# A nanobody against a Listeria DUF4279 protein

The starting design was a nanobody that lay against a patch of helices and loops on a DUF4279 domain-containing protein from Listeria, using its three CDR loops and part of its framework. Every structure and effect described here was predicted, and none was measured.

Target sequence: MSKTTVKAEFVAEGDYLEPEIISGLMQINPDEAWRKGEQIANKQKNRRTGSWSIGTNFEESFDVNEQLSKITIMLESKKDALQSMRETYNLEYAFIITIKIENNSKPAIHFNSDLIRFADLIKAEIGVDLYIYS

Starting nanobody: QVQLQESGGGLVQPGGSLRLSCAASGFTSSIYIESWVRQAPGEGREWVSSILWNNGSTYYADSVKGRFTIARDNVKNTLYLLMDSLKSDDTAVYYCARREKREGGLASWGQGTQVTVSS

Predicted structure:
């Protein structure tokens, strides 16, 4: 019997993103990273913009803050770097929450005030992707 | 167009020191991050150090902490990397990267300077 799962990600995107410099300044090995123009494996298409991301796995959860906090604890000491990188590389930041709902067992989706303040500080958007299975 | 020229590389013995320079020519504007990156033969690029213009904060890869110092001379518009206690693992081509804040501006990379540490 499938269970409702939640994944949280932080994503930085932009045409001028330099993955090695981002990873160095963050002191974090990203889950995925590429620069604009990098060839997509086994395809005749190139990445349309640069990207750098970290995230959780999909985990059984009914509280999205469990996954979000795992991401924010990695980022809270990096706010000066995040602000400088956003300006230097013209980056857009987002927190993305992906929810796979099983058997109509929907989680509570709420964002605590610390997350909202941090997202505003670094000008990050908060997005939710819902996938509803019967 | 800003052009970057790295210099100061060379052949040194383990334990030796070098100072790399990255001189910029051309029009300058606000810069937020300047970096050194290196690449050993057959390997990917490895970040070494960065300096933030807005507050002067410096950052170092663990592999070079305590041995390398990043510095900037604003009068000469020159970025430096002071390398002490060099090890064979430091052998690489060293590139500086600078990015000016402006519309559509791209990070500029120099052509690199070779550092070789061998006994």
């Amino acid at each position: 019997m499938s269970k409702t799962t939640v994944k949280a990600e932080f994503v930085a995107e932009g045409d001028y993103l330099e993955p090695e410099i981002i990873s160095g300044l963050m002191q974090i090995n990203p889950d995925e990273a590429w620069r604009k123009g990098e060839q997509i494996a086994n395809k005749q298409k190139n990445r349309r913009t640069g990207s750098w991301s970290i995230g959780t796995n999909f985990e059984e959860s009914f509280d999205v803050n469990e996954q979000l906090s795992k991401i924010t604890i990695m980022l809270e000491s990096k706010k000066d770097a995040l602000q400088s990188m956003r300006e230097t590389y013209n980056l857009e930041y987002a927190f993305i929450i992906t929810i796979k709902i099983e058997n109509n067992s929907k989680p509570a989706i709420h964002f605590n005030s610390d997350l909202i303040r941090f997202a505003d500080l670094i000008k990050a958007e908060i997005g939710v992707d819902l996938y509803i299975y019967s | 167009q800003v052009q970057l020229q790295e210099s100061g590389g060379g052949l040194v013995q383990p334990g030796g020191s070098l100072r790399l320079s990255c001189a910029a020519s051309g029009f300058t504007s606000s810069i937020y991050i300047e970096s050194w990156v290196r690449q050993a033969p057959g390997e990917g690029r490895e970040w070494v150090s960065s300096i933030l213009w807005n507050n002067g904060s410096t950052y170092y890869a663990d592999s070079v902490k305590g041995r390398f110092t990043i510095a900037r001379d604003n009068v000469k518009n020159t970025l430096y990397l002071l390398m002490d206690s060099l090890k064979s693992d430091d052998t690489a081509v060293y590139y500086c990267a600078r990015r000016e804040k402006r519309e559509g501006g791209l990070a500029s990379w120099g052509q690199g300077t070779q550092v070789t540490v061998s006994s």

Residues are numbered sequentially along each chain, not by an antibody convention. The binder's S35, W47 and W109 gathered around target I21, while its I33, S50 and Y59 met target L25. Binder Y32, I33, L52 and R99 reached a second helical stretch, from target S84 to Y89. Salt bridges joined binder R45 to target E20 and binder K101 to target E87.

## The CDR loops at target L25 and T88

The first design carried the swaps S50F/R99H. In CDR2, S50 had touched target L25; in CDR3, R99 had rested against target Y16, T88 and Y89 and hydrogen-bonded to the backbone of T88. Predicted affinity was lower, and the starting design remained the baseline, the best so far on which further swaps were made. The variant could not be placed reliably on the target, so crowding by phenylalanine and the shorter reach of histidine were only possible explanations.

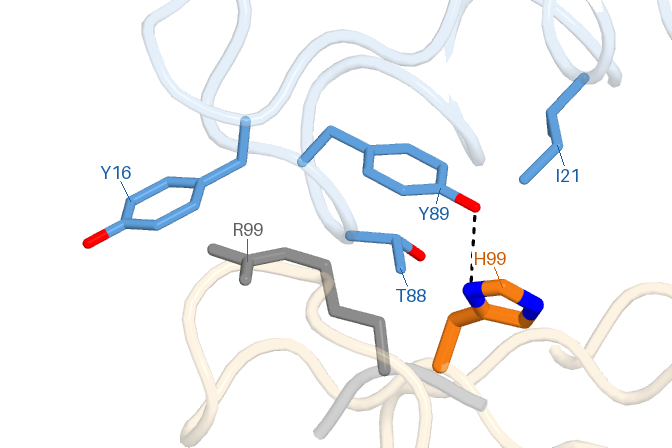
R99H is shown near target Y16, I21, T88 and Y89, with the old side chain gray, the new one orange and target residues blue. Dashes in these pictures mark polar contacts in a single prediction; the text follows the consensus of the predictions, so the two can differ.

L52F changed a CDR2 leucine that lay against target S84. The predicted effect was positive, and the swap entered the baseline. F52 kept the S84 contact and also reached target L25, although binder I33 lost touch with target L25, S84 and M85. The broader ring probably covered this largely nonpolar surface well enough to outweigh those losses.

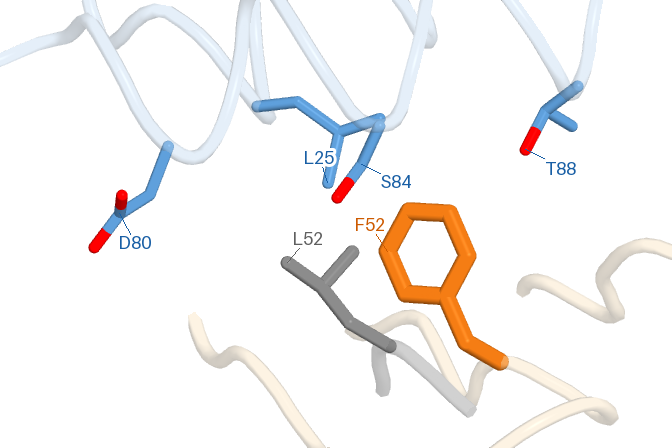
L52F is shown with target L25, D80, S84 and T88.

Next came I31N, at a CDR1 position with no lasting hold on the target. Predicted affinity was much lower, and I31 stayed. No dependable pose emerged, and the contacts did not explain the drop. Isoleucine may have supported the shape of the loop in a way that polar asparagine could not.

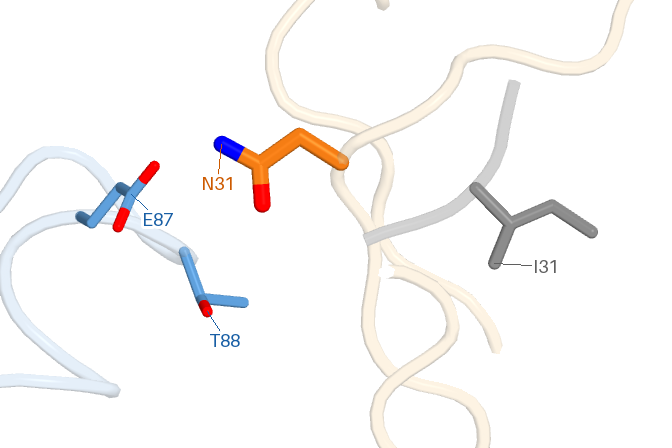
I31N is shown near target E87 and T88, with the variant laid onto the baseline pose.

I31N/K101R combined that swap with an exchange of one positive side chain for another in CDR3. Neither I31 nor, in this baseline, K101 touched the target consistently. The pair had a strongly negative predicted effect and was dropped. The pose was again uncertain, and since I31N alone had caused a large fall, little could be learned about the arginine.

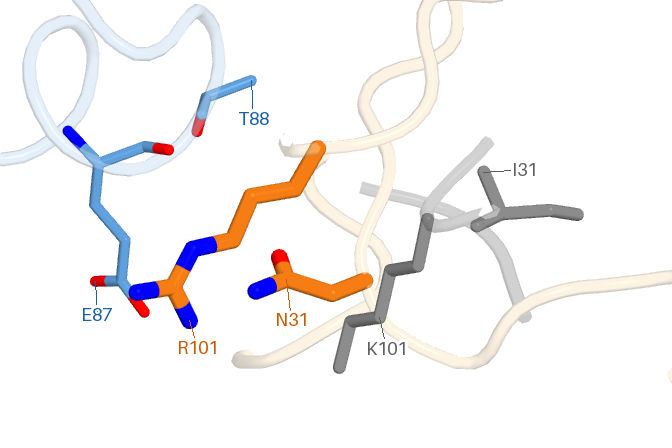
I31N/K101R is overlaid on the baseline pose beside target E87 and T88.

Y32F removed the hydroxyl from a CDR1 tyrosine that leaned on target T88. This gave far lower predicted affinity, so tyrosine was retained. With no trustworthy placement for the variant, the cause stayed unclear; the hydroxyl may have suited the polar surroundings of T88 in this particular pose.

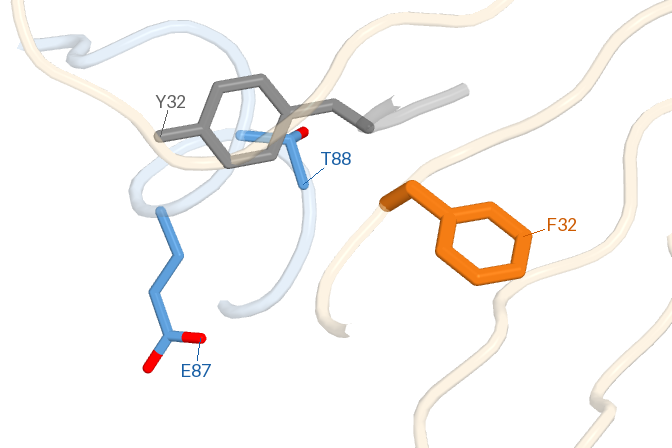
Y32F is shown beside target E87 and T88.

## The surface around target I21 and E18

S35L/R99L put leucines in place of two polar residues. S35 had touched target I21, while R99 had lain along target Y16 and Y89 and bonded to the T88 backbone. Predicted affinity was much higher, and this design became the baseline.

L35 sat against I21, but L99 only grazed I21 and Y89, and the nanobody shifted. Binder Y32 and I33 left target T88 for L25, binder F52 left target S84, and framework V37 met target E20. Leucine offers an isoleucine more nonpolar surface than serine does, and removing the arginine may have freed the binder to settle on the helix bearing I21 and L25. Neither swap was tested alone, so the gain belonged to the pair.

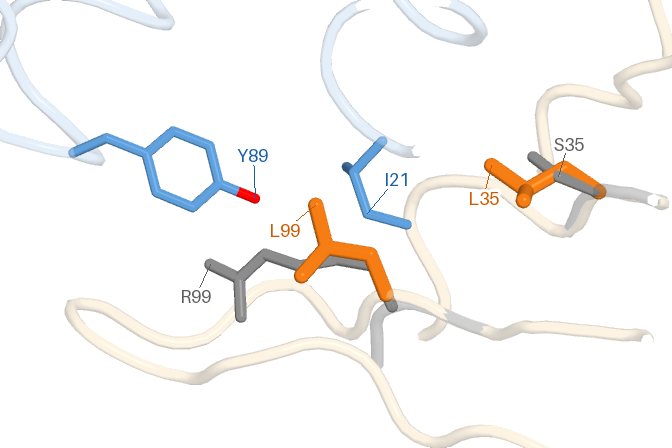
S35L/R99L is shown with target I21 and Y89, the old binder laid onto the new pose.

In L99V/L106M, two CDR3 leucines changed: L99, with its faint contacts to target I21 and Y89, and L106, which rested on target E18. Predicted affinity was essentially unchanged, and the baseline stood. V99 met I21 more fully, M106 only brushed E18, and the backbone of binder G105 gained a hydrogen bond to Y89. Small gains and losses may have cancelled.

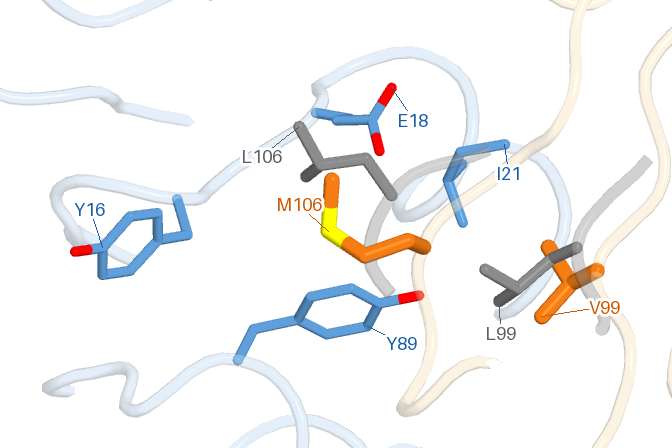
L99V/L106M is shown among target Y16, E18, I21 and Y89.

I33Y/A107K enlarged two side chains. I33 had contacted target L25, and A107 had sat against target I21 while its backbone hydrogen-bonded to target E18. The predicted effect was strongly negative, and neither swap was kept. Y33 touched target G24 and L25 and bonded to the I21 backbone, but K107 found no stable partner. Binder S50 also lost a hydrogen bond to the G24 backbone, and binder W109 lost I21. The added bulk at either site may have disturbed a close fit around the helix.

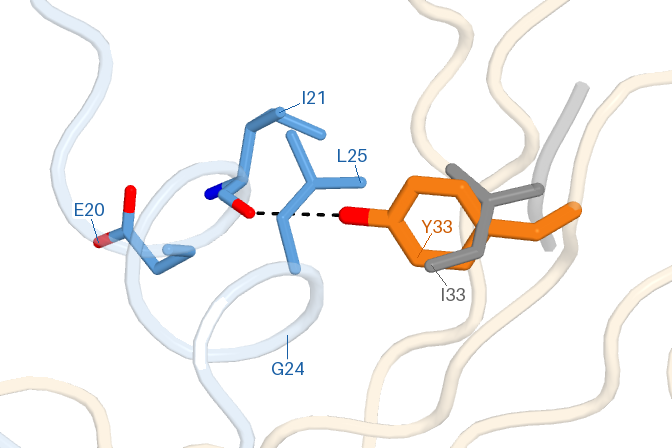
I33Y is shown with target E20, I21, G24 and L25.

G105A/L106F altered neighbors in CDR3, where G105 had skimmed target Y89 and L106 had lain on target E18. The predicted effect was about neutral, leaving the baseline in place. A105 remained at the fringe of Y89, and F106 reached target Y16 as well as E18. This edge of the interface apparently had room for a ring but gave little in return.

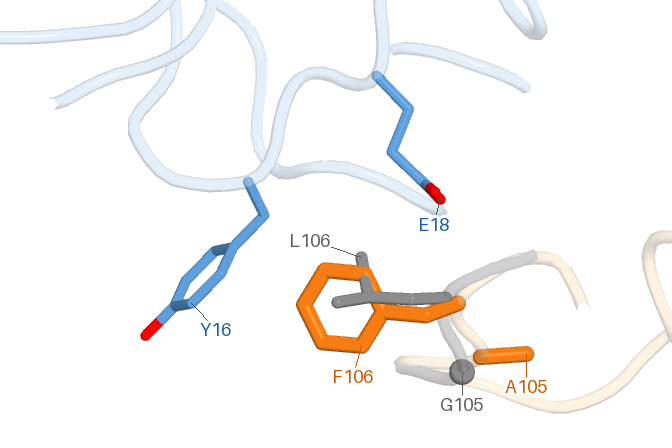
G105A/L106F is shown near target Y16 and E18.

L99P/E103Q replaced the leucine that lightly touched target I21 and Y89, along with a CDR3 glutamate that had no regular target partner. Predicted affinity came out lower, and the design was set aside. P99 contacted I21, while Q103 stayed unengaged. Proline's restricted backbone may have strained the loop, though the lost charge could also have mattered.

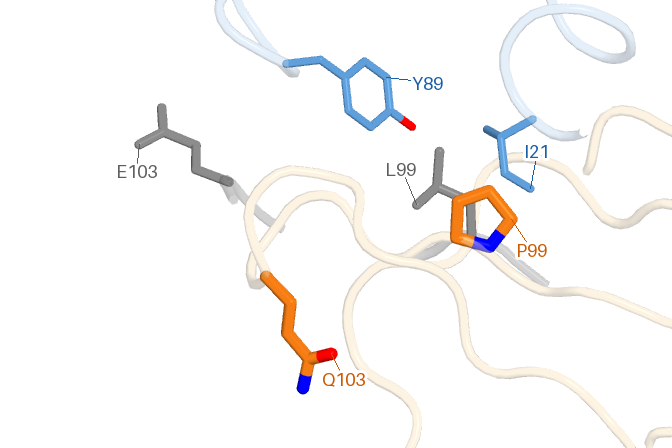
L99P/E103Q is shown with target I21 and Y89.

The next design was W53S/A107P. W53 in CDR2 had made no persistent target contact, whereas A107 had supplied its backbone bond to target E18 and its contact with target I21. Much lower predicted affinity ruled the pair out. S53 was likewise unengaged, P107 merely grazed target Y89, and the contacts of binder Y32 with target L25 and binder L106 with E18 disappeared. Proline has no backbone NH to donate, which plausibly explained the missing bond, but a structural role for W53 could not be excluded.

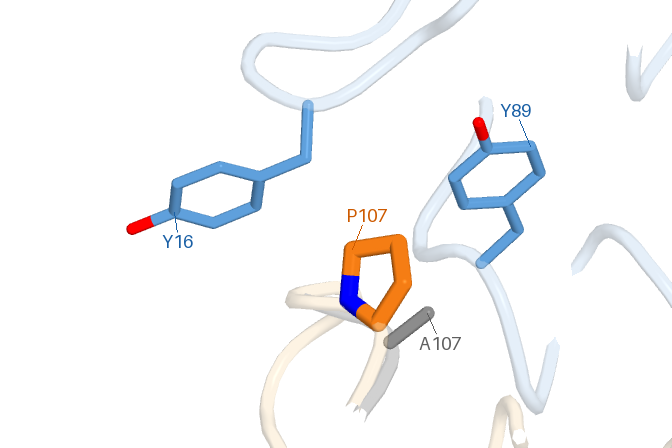
A107P is shown near target Y16 and Y89, with the old binder laid onto the new pose.

## Side chains facing the helix from target E20 to L25

Y32F was tried again, now that the tyrosine lay on target L25 instead of T88. Predicted affinity hardly moved, and the baseline kept Y32. F32 preserved the L25 contact, suggesting that the ring was sufficient against a leucine. The same swap had been costly before the pose shifted, so its effect depended on the design around it.

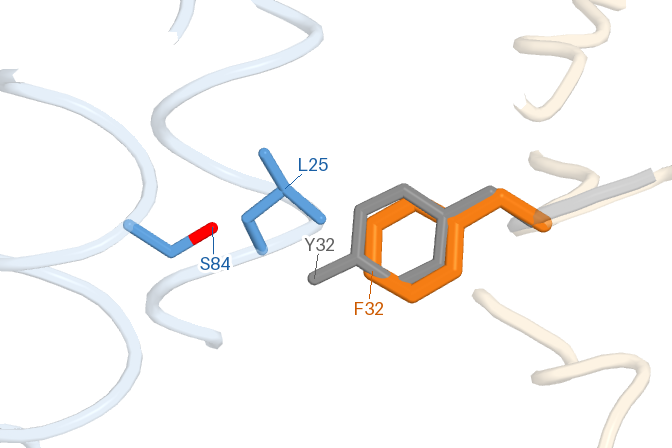
Y32F is shown beside target L25 and S84.

L99I moved a branch point in the side chain that had only skirted target I21 and Y89. The predicted effect was large and negative, so L99 stayed. I99 made fuller contact with I21, but binder L106 came away from target E18 and binder A107 lost its backbone bond to that residue. Branching near the backbone was not a sufficient explanation, since valine had been tolerated alongside L106M. That branch combined with isoleucine's extra carbon may have displaced the loop.

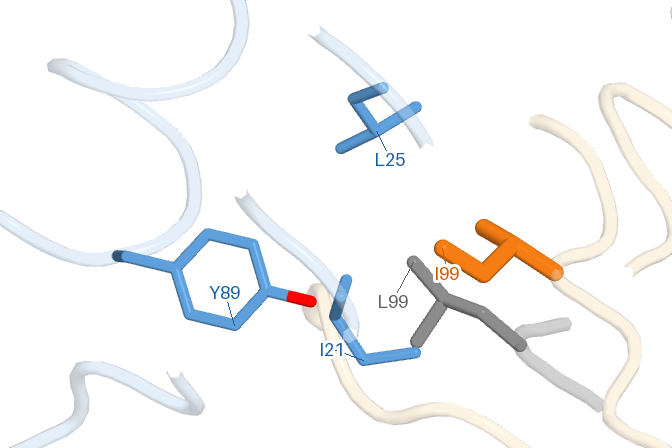
L99I is shown with target I21, L25 and Y89.

A97F placed a ring at the base of CDR3, where alanine had scarcely reached target I21. Predicted affinity was lower, and the swap was not carried forward. F97 pressed against I21, but binder A107 lost both I21 and its bond to target E18, and binder L106 also lost E18. As with L99I, a closer contact at one spot seemed to unseat the far end of the loop.

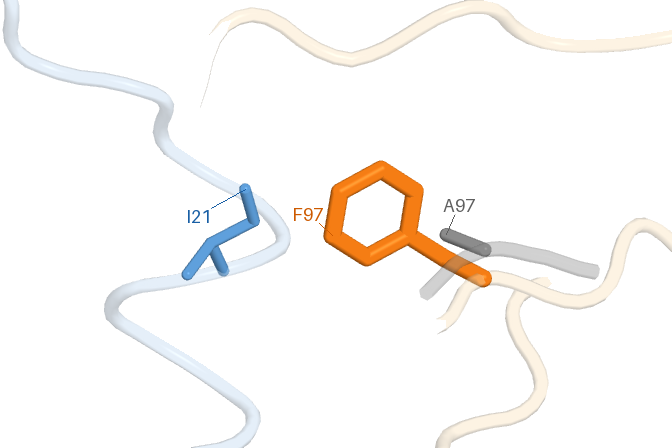
A97F is shown next to target I21.

S30D/L35I added a negative charge at S30, which had no settled target contact, and reshaped the leucine lying on target I21. The result was higher predicted affinity, and both swaps joined the baseline. D30 still had no regular partner and I35 still met I21, so the contacts did not account for the gain. A better fit of isoleucine or an indirect effect of aspartate on CDR1 was possible.

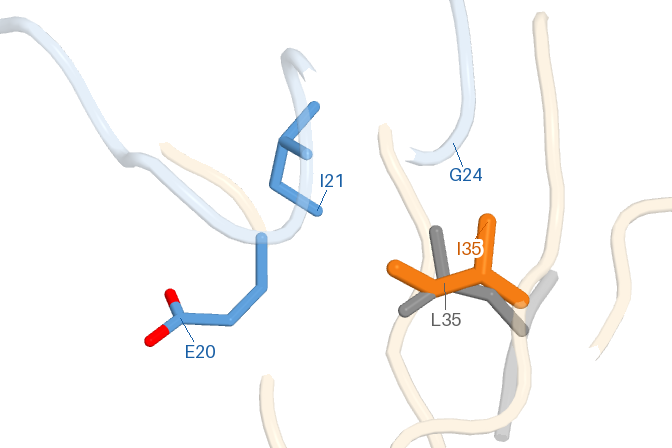
L35I is shown with target E20, I21 and G24.

I35S/L106R restored the original serine where I35 had contacted target I21, and introduced arginine where L106 had rested on target E18. Predicted affinity was far lower, and the baseline was retained. The nanobody adopted a different pose, in which S35 hardly reached I21 and R106 held on to nothing, despite the apparent opportunity for a salt bridge with E18. Loss of nonpolar surface at one or both positions was a likely cause.

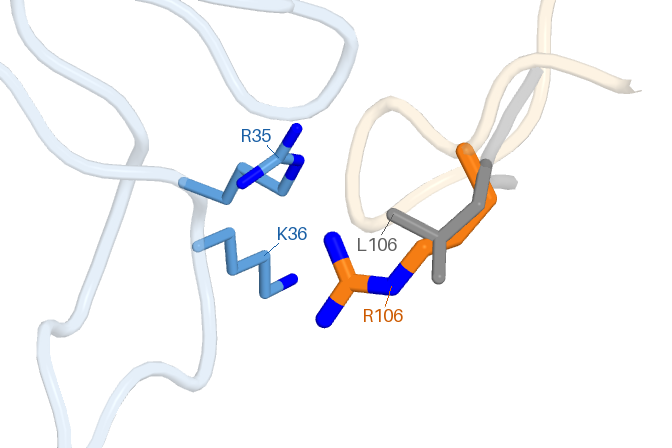
L106R is shown near target R35 and K36, with the old binder laid onto the new pose.

## The interface as a whole

The best design carried S30D/S35I/L52F/R99L relative to the start. Its predicted affinity was much higher than that of the starting nanobody, and its interface was modelled with confidence.

Final nanobody: QVQLQESGGGLVQPGGSLRLSCAASGFTSDIYIEIWVRQAPGEGREWVSSIFWNNGSTYYADSVKGRFTIARDNVKNTLYLLMDSLKSDDTAVYYCARLEKREGGLASWGQGTQVTVSS

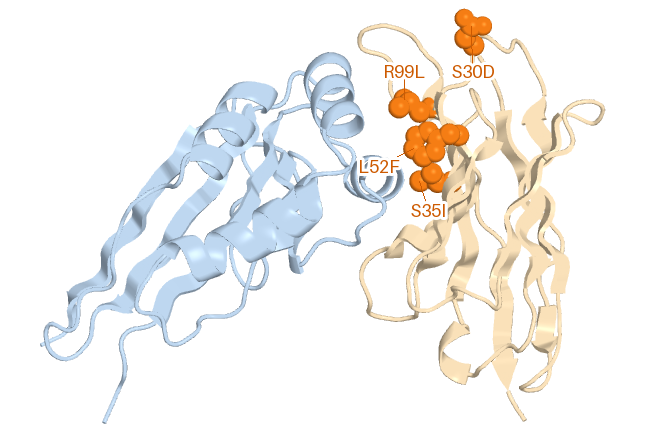
The final complex is shown with the target pale blue, the binder pale orange and the side chains that differ from the start as orange spheres.

The predictions favored nonpolar cover for target I21 and L25. Binder I35, A107 and W109 surrounded I21, while Y32, I33 and F52 covered L25. Binder V37 and R45 lay against target E20, and W47 and Y59 extended the interface to target Q27. Hydrogen bonds edged this core, linking the binder's A107 backbone and W109 to target E18, S50 to the target G24 backbone, Y32 to target S84, and the W47 backbone to target N29.

The preferred binder had a branched aliphatic residue at 35, aromatic rings at 32 and 52, leucine at 99 and alanine at 97 and 107, although the evidence at 35 and 107 came from paired swaps. Position 106 accepted several nonpolar side chains. The predictions argued against asparagine at 31 in the earlier pose, and against designs with lysine or proline at 107 or with polar residues at both 35 and 106. They also disfavored gaining contact with target I21 at the price of the hold that CDR3 had on target E18.